# Fitting a helical minibinder to a DUF333 protein

The chemical problem at this site was to cover a surface where aromatic and aliphatic side chains lay among backbone polar groups and charged residues. Burying the greasy parts is generally favorable, but a polar group stripped of water needs a new partner. The target was a DUF333 domain-containing protein from a Deltaproteobacteria bacterium, and the binder a 69-residue minibinder.

Target sequence: MRLLVAVGLLAACSSPAKPGPTRVERTTSEGTCENIAWSCVGTLPDGSTPWGCIEGNASQTVQYQATCTPEKAGLFALGACPRDDVIAGCTVARGSQCTTTWYLAPATRASIEDDCAKQGAKLVAP

Starting binder: PPPPPPAASRRREILRRLLEYFRRRARNGDPAFTPRFLYKLERLLRKADDEDGAASAFAEIFRLLFGPQ

Predicted complex (target, then binder):
């Protein structure tokens, strides 16, 4: 009785919340990221002609704000990538992180499929 | 020579403008544009001049600039 009481009290909420199965719930049913917080549009150096855009959830906002700079011809924003003229994308979801990279012309669907495969990413439609 | 297809011409123009820009920044001493970065970008531009590799070069360049990691 005393040993059981001590164990019971120490084990209230007892196990930490079940370890989540990994790699789930950061994506929508279509394979894109849920709760998109930021985006980075790749353009020509003058800010024209978008050719790619990566977006992701809040877990990587600070990292991508630092990576997506005008010096690299990137336009950072707090919001999702525009989907106009997008051909396809690649989603990488690991742990708490999720990114989708969307490609525009001149990339092709076949080249995007190959890129997703090289990364182990999920091919997604716009 | 016949004009290239519009998509191939646009790919080459975008990559040429990006490489020219990044070479200028490296010459001006911007530490973000290291010789290793420029070597990778130049290799991808040559791949883009080859019709078999051109479209895939865009994905690789985008990942080089803004990809995860």
């Amino acid at each position: 009785m005393r040993l059981l009481v001590a164990v019971g009290l120490l084990a209230a909420c007892s196990s930490p919340a079940k370890p989540g199965p990994t790699r789930v719930e950061r994506t929508t049913s279509e394979g894109t990221c849920e709760n998109i917080a930021w985006s980075c549009v790749g353009t020509l150096p003058d800010g024209s002609t978008p050719w790619g855009c990566i977006e992701g959830n809040a877990s990587q906002t600070v990292q991508y704000q630092a990576t997506c700079t005008p010096e690299k011809a990137g336009l950072f924003a707090l919001g999702a990538c525009p989907r106009d003229d997008v051909i396809a994308g690649c989603t990488v979801a690991r742990g708490s992180q999720c990114t989708t990279t969307w490609y525009l012309a001149p990339a092709t669907r076949a080249s995007i499929e190959d890129d997703c495969a090289k990364q182990g990413a999920k091919l997604v439609a716009p | 020579p016949p004009p290239p297809p519009p998509a191939a011409s646009r790919r080459r123009e975008i990559l040429r403008r990006l490489l020219e820009y990044f070479r200028r920044r490296a010459r001006n001493g911007d530490p973000a544009f290291t010789p290793r970065f420029l070597y990778k970008l130049e290799r991808l531009l040559r791949k883009a001049d080859d019709e078999d590799g051109a479209a895939s070069a865009f994905a690789e360049i985008f990942r080089l600039l803004f990809g995860p990691q």

All structures and binding changes described here were computational predictions, not experimental observations.

Binder helix 1 initially lay across target L44, W51 and E71, while helix 3 ran from target T108 past Y103 to a pocket lined by C40, G42, C68, K72 and G74. Each variant was built on the baseline, meaning the best design up to that point, and compared with it.

## Helix 1 and the target's loops

L18Q+F22Y+R25I changed three helix 1 residues, which had rested on target W51, K72 and E71, respectively. The variant was predicted to bind far less avidly than the baseline. Binder Q18 and Y22 hydrogen-bonded to the target backbone at T43 and K72, while I25 scarcely reached target E71. The new bonds may not have repaid the cost of burying polar groups.

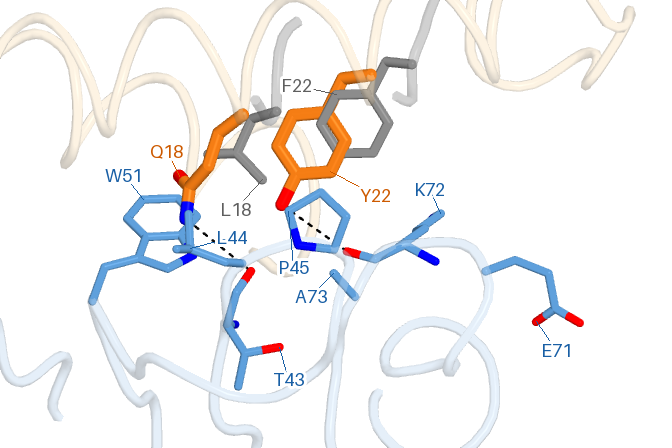
Binder L18Q and F22Y near target T43, W51 and K72, with old side chains gray, new ones orange and target residues blue. In every panel, a dashed line is a polar contact in that particular model; the text follows the consensus of the predictions, so the two can differ.

## Helix 3 and the cysteine-lined pocket

In I14A+S56R+F58I+F66K, binder I14 had touched target L44 and P106, S56 had grazed target S111, F58 had covered target W51 and P106, and F66 had filled the pocket. In silico, affinity declined steeply relative to the baseline. No reliable pose emerged, though a charged lysine would plausibly suit that pocket poorly.

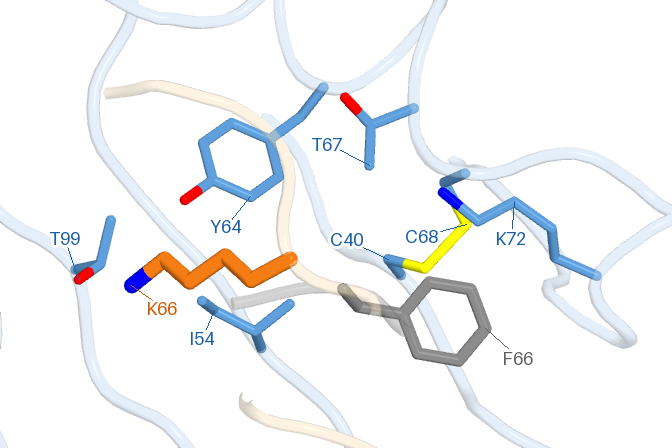
Binder F66K, laid onto the earlier design's pose, near target C40, C68 and K72.

I14T+R17Q+F58Y+F66M revisited three of those positions and replaced binder R17, which had lain on target L44 and formed a salt bridge with target D46. Predicted binding strength seemed lower than for the baseline. The pose shifted, with binder Y58 hydrogen-bonding to the backbone of target C53 and W102. The salt bridge disappeared, and binder M66 occupied the pocket without reaching target G42. Either loss could have contributed.

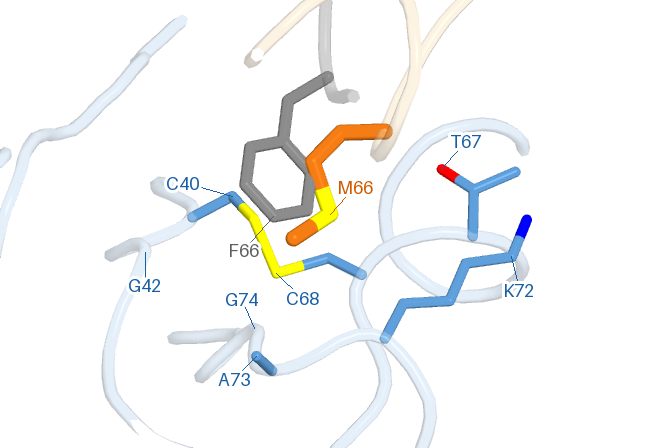
Binder F66M among target C40, G42, C68 and G74.

A55G+F62T+F66Y+G67V altered the pocket residue and three others. Binder A55 had met target T108 and S111, F62 had spread over the target strands from W51 to I54 and at T101 and Y103, and G67 had brushed target Y64. The variant was expected to bind more avidly than the baseline, and it became the new baseline.

Binder Y66 kept the pocket contacts, added target W51 and Y64, and hydrogen-bonded to the backbone of target K72, A73 and G74. Binder T62 touched only target I54, G55 and V67 made glancing contacts, and binder P68 settled onto target Q63 and Y64. Less bulk at position 62 may have helped the end of the helix seat itself, but no mutation was tested alone.

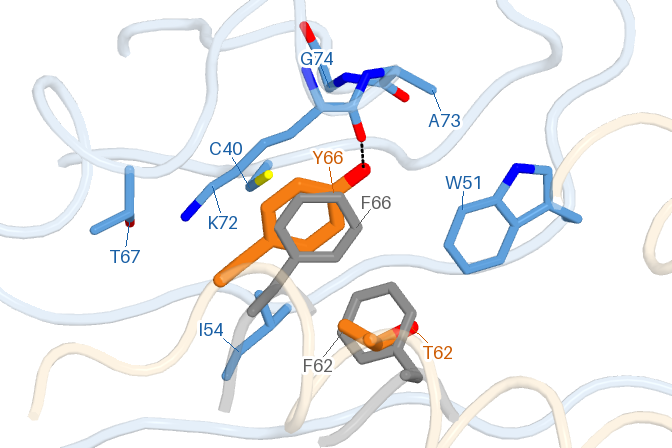
Binder F66Y and F62T with target I54, K72, A73 and G74.

## Helix 3 and the adjoining tail

L65V+V67R+P68Q changed binder L65, which had leaned on target W51 and made a backbone hydrogen bond to target K72, together with the tail residues beside target Y64. Computed affinity fell far below the baseline's, and the binder could not be placed with confidence. Valine's weaker helix preference and the loss of proline's rigidity may have loosened this end.

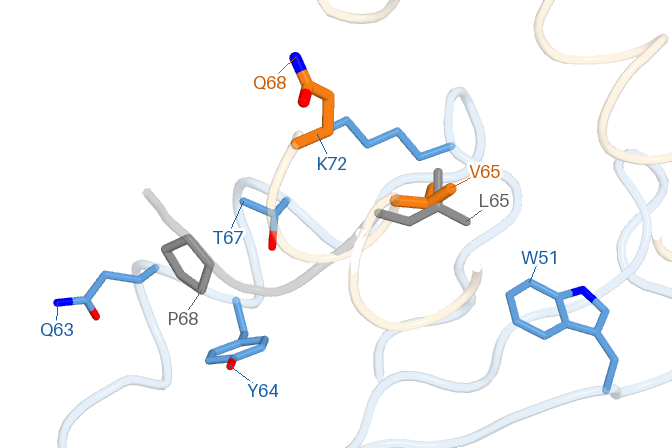
Binder P68Q and L65V, laid onto the earlier design's pose, near target W51, Q63 and Y64.

A59M+L65I+V67I changed two of the same positions along with binder A59, which had sat against target Y103. Modelled binding seemed much weaker than for the baseline. Binder M59 reached broadly, to target residues including C90, T101 and Q119, and I65 kept leucine's contacts, but binder I61 left target W51. The long methionine may have disturbed the seating of the helix despite its extra contacts.

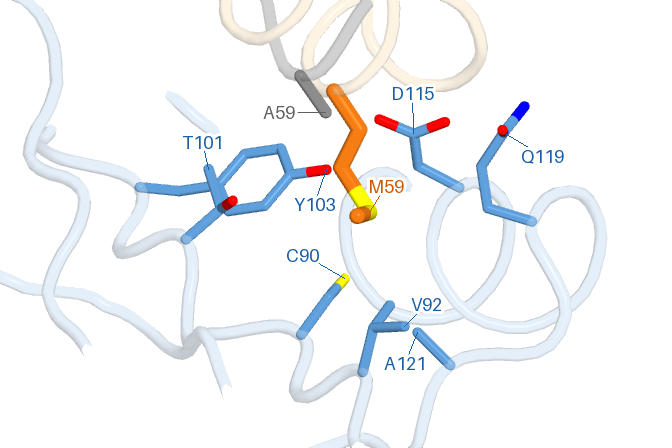
Binder A59M near target C90, Y103 and Q119, with the old binder laid onto the new pose.

## The target's K72 loop and Y103 strand

Y21M+F22N+R63H affected both flanks of the site. Binder Y21 had touched target P45 and hydrogen-bonded to the E71 backbone, F22 had lain on target K72, and R63 had engaged target Y103, D115 and Q119. The variant was predicted to bind much less avidly than the baseline. Binder M21 still met target P45 but lacked the hydrogen bond, and neither N22 nor H63 held a lasting contact. Losing both aromatic cover and the salt bridge to target D115 probably mattered.

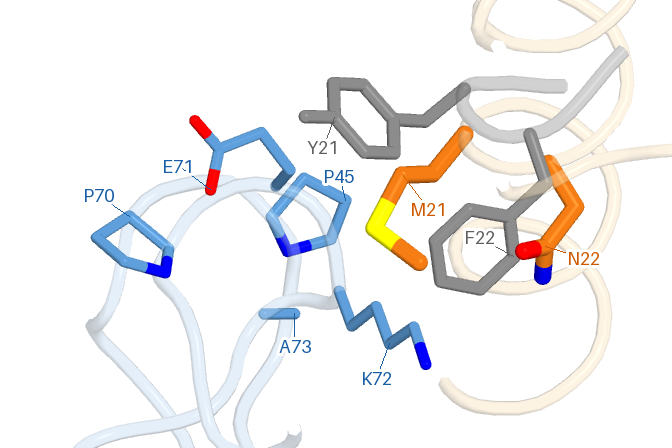
Binder Y21M and F22N beside target P45, E71 and K72.

F33W+A59L+Y66L replaced a binder loop residue lying on target K72, the alanine facing target Y103, and the pocket tyrosine. In silico, affinity dropped sharply from the baseline. Binder W33 stayed on target K72, and L59 added target S111, I112 and D115. Binder L66, however, left the pocket for the target strand from W51 to I54, so the vacated pocket was a likely cause.

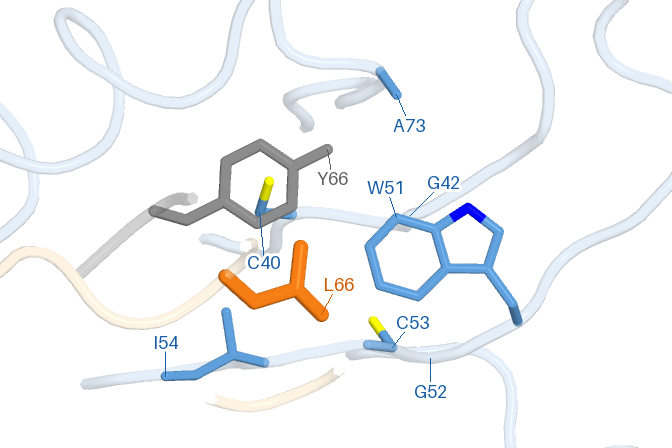
Binder Y66L with target C40, G42, W51 and I54.

## Around the target's W51

In R17P+L18A+F58Y, binder R17 had rested on target L44, and both L18 and F58 on target W51. Predicted binding strength seemed far lower than for the baseline. Binder P17 made no stable contact, A18 still touched the tryptophan, and Y58 only skimmed it, while binder I61 and L65 came away from it. Proline lacks the amide hydrogen that a helix uses, so it may have distorted helix 1.

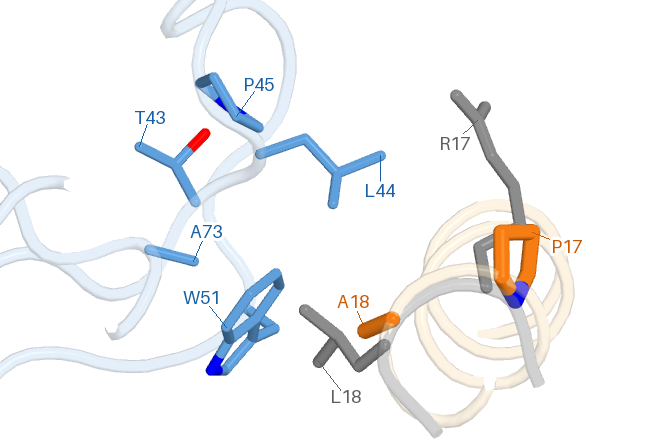
Binder L18A and R17P near target L44, P45 and W51.

F22H+F58V+Y66N exchanged the binder rings that had met target K72, target W51 and the pocket. The variant was expected to bind far less avidly than the baseline. It gave no trustworthy pose, so the loss of hydrophobic surface was only a plausible explanation.

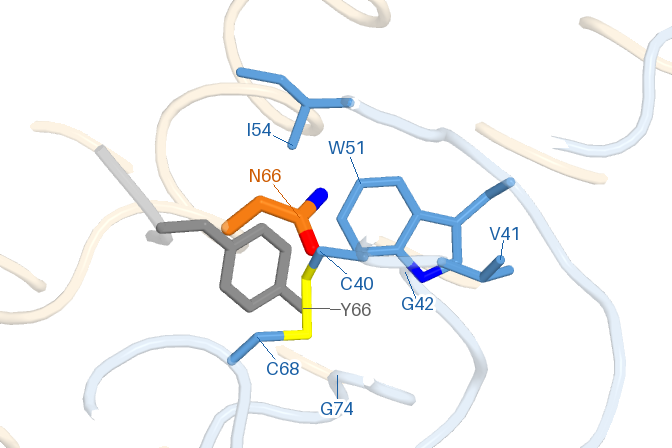
Binder Y66N, laid onto the earlier design's pose, near target C40, G42 and C68.

## The rim of the site and the face of helix 3

F22Q+F33R+A59M+P68I replaced both phenylalanines on target K72, the alanine on target Y103, and the proline on target Q63 and Y64. Computed affinity declined greatly relative to the baseline, again without a dependable pose. Phenylalanine can shelter lysine's aliphatic stem, whereas an arginine there might have repelled its charge.

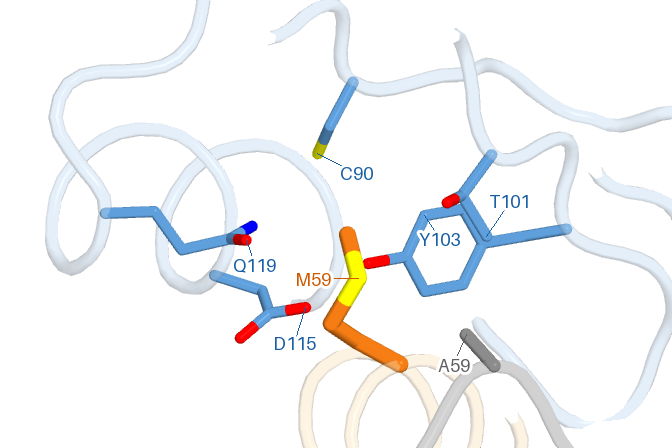
Binder A59M with target T101, Y103 and D115.

In S56R+F58L+Y66F, binder S56 had only grazed target Y103, F58 had lain on target W51, and Y66 had been hydrogen-bonded within the pocket. Modelled binding seemed stronger than for the baseline, and all three mutations were carried forward.

Binder R56 lay against target S111 and formed salt bridges with target D114 and D115, despite the nearby positive charge of target K118. Binder L58 kept hold of target W51, and F66 filled the pocket without the hydroxyl's bonds. The new charge pairing was an attractive explanation, although it was not isolated. In this setting, neither a ring at position 58 nor a hydroxyl at 66 appeared essential.

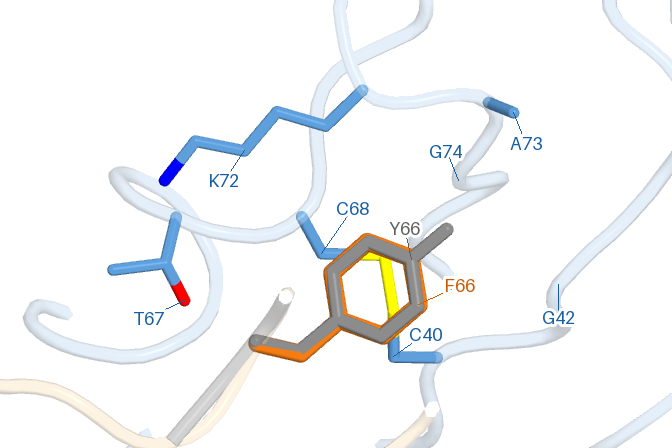
Binder Y66F among target C40, G42, C68 and K72.

I61T+R63Y+L65V changed two binder residues on target W51 and the arginine that had hydrogen-bonded to target Y103. The variant was predicted to bind less avidly than the baseline. Binder T61 stayed on the tryptophan, but V65 lost both that contact and its backbone bond to target K72. Binder Y63 hydrogen-bonded to target Q119 instead of Y103. Thinner hydrophobic cover over the tryptophan may have contributed.

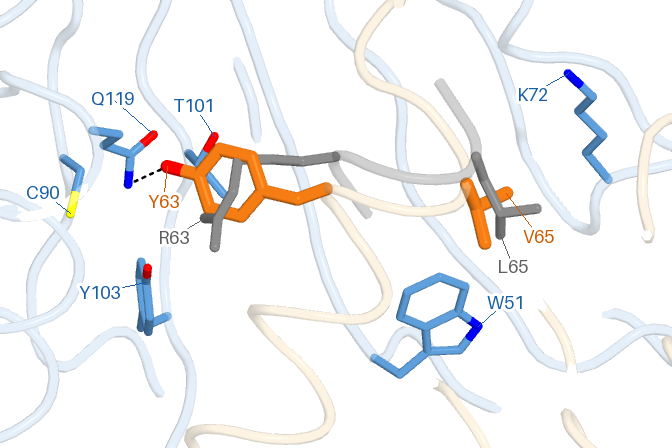
Binder R63Y and L65V with target W51, K72, Y103 and Q119.

## The start of helix 3 and the target's acidic patch

In F22N+D52E+R56F, binder F22 had covered target K72, D52 had hydrogen-bonded to target T108 and S111, and R56 had paired with the target aspartates. In silico, affinity fell steeply relative to the baseline, and no pose was convincing. Phenylalanine could not have kept the salt bridges, and the longer glutamate may have fitted the hydrogen bonds poorly.

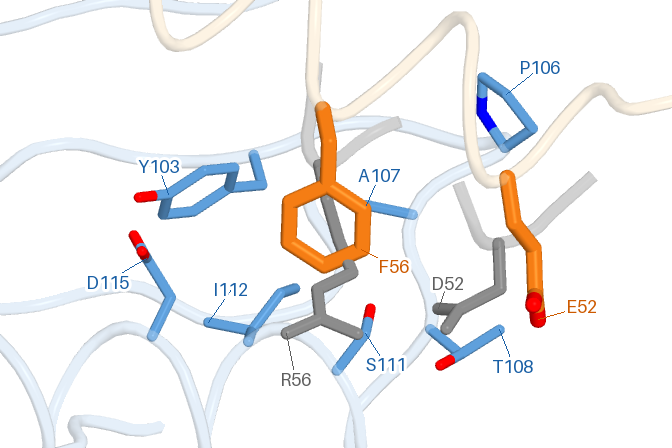
Binder R56F and D52E near target T108, S111 and D115.

R10A+K47R+R56D+V67G changed the same salt-bridging arginine, along with binder R10 and K47, which had no persistent contacts, and V67, which had brushed target I54 and Y64. Predicted binding strength seemed much lower than for the baseline. Binder A10 and R47 stayed out of contact, D56 and G67 hardly met the target, and binder D52 lost its hydrogen bonds to target T108. Reversing the charge beside an acidic patch was the likeliest cause.

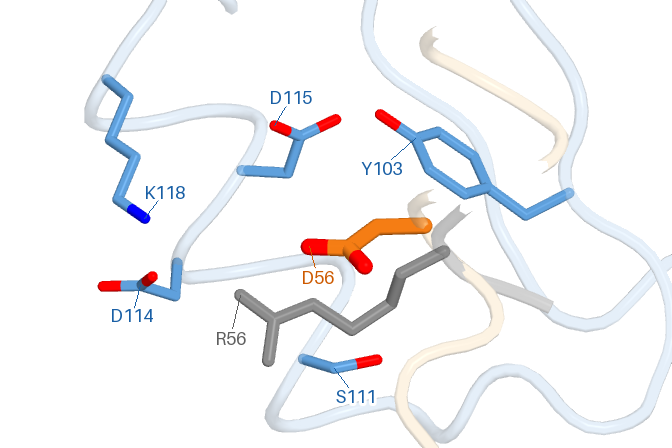
Binder R56D near target D114, D115 and K118.

P4A+E51P+I61L changed binder P4, in a loop with no lasting target contact, E51, which had touched target P106, and I61, which had touched target W51. The variant was expected to bind more avidly than the baseline and took its place.

Binder A4 remained free, and P51 and L61 kept their predecessors' partners. Binder L18 gained target L44, while R56 gained target Y103 but lost its salt bridge to D114. These contacts did not clearly explain the gain. Proline can suit the first turn of a helix, and leucine favors helices more than isoleucine does, so helix 3 may have been better organized.

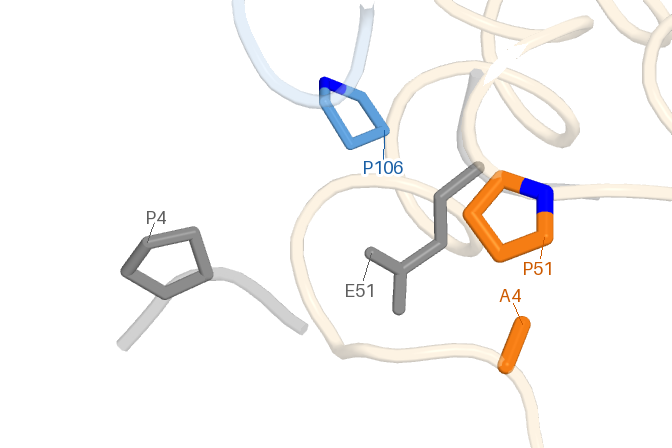
Binder E51P and P4A, shown with target P106.

## Helix 1 and the pocket

In I14P+E60D+F66Y, binder I14 had nestled against target L44, T49 and W51, E60 had made no regular contact, and F66 had occupied the pocket. Computed affinity declined sharply relative to the baseline. Binder P14 retained only target W51, and D60 sat near the like charge of target D115. Binder Y66 recovered its earlier hydrogen bonds, so suspicion fell more on the proline within helix 1 and on charge repulsion.

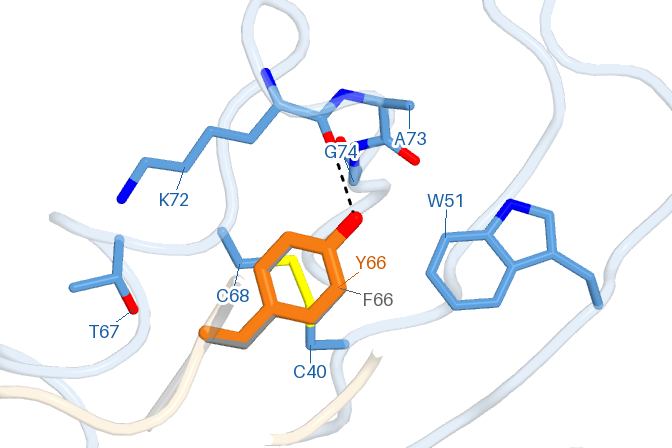
Binder F66Y with target W51, K72, A73 and G74.

## The interface as a whole

The best design was the P4A+E51P+I61L variant, predicted to bind far more strongly than the starting binder. It also carried A55G+S56R+F58L+F62T+G67V, with position 66 back at phenylalanine.

Final binder: PPPAPPAASRRREILRRLLEYFRRRARNGDPAFTPRFLYKLERLLRKADDPDGAGRALAELTRLLFVPQ

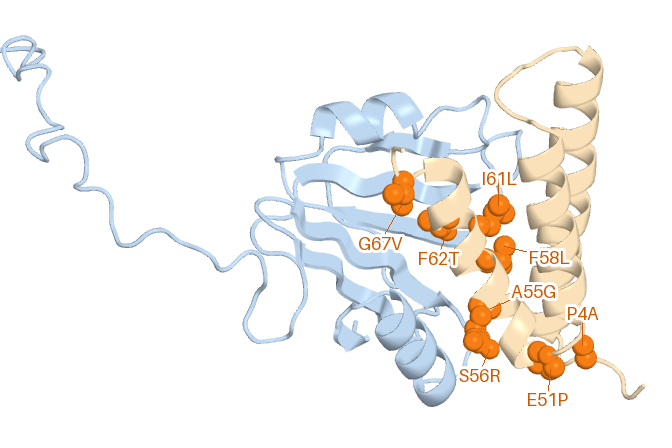
The whole final complex, with the target pale blue, the binder pale orange and side chains that differ from the start as orange spheres.

Because mutations always came in groups, the preferences at single positions remained inferences. The predictions favored an aromatic ring, phenylalanine or tyrosine, at binder position 66 in the cysteine-lined pocket. They favored aliphatic cover for target W51 from binder I14, L18, L58, L61 and L65, and aromatic residues at binder positions 21, 22 and 33 against target E71 and K72. Small side chains at binder positions 59 and 62 suited the target strands. On the polar flank, the favored arrangement had binder D52 hydrogen-bonding to target T108 and S111, binder R56 pairing with target D115, and binder R63 hydrogen-bonding to target Y103.

The predictions went against variants with proline inside helix 1, a non-aromatic residue at 66, a more polar residue at 22, a bulky one at 59, a beta-branched one at 65, or an acid at 56. Extra contacts alone were a poor guide, and the favored designs all kept the pocket filled and the target's tryptophan covered.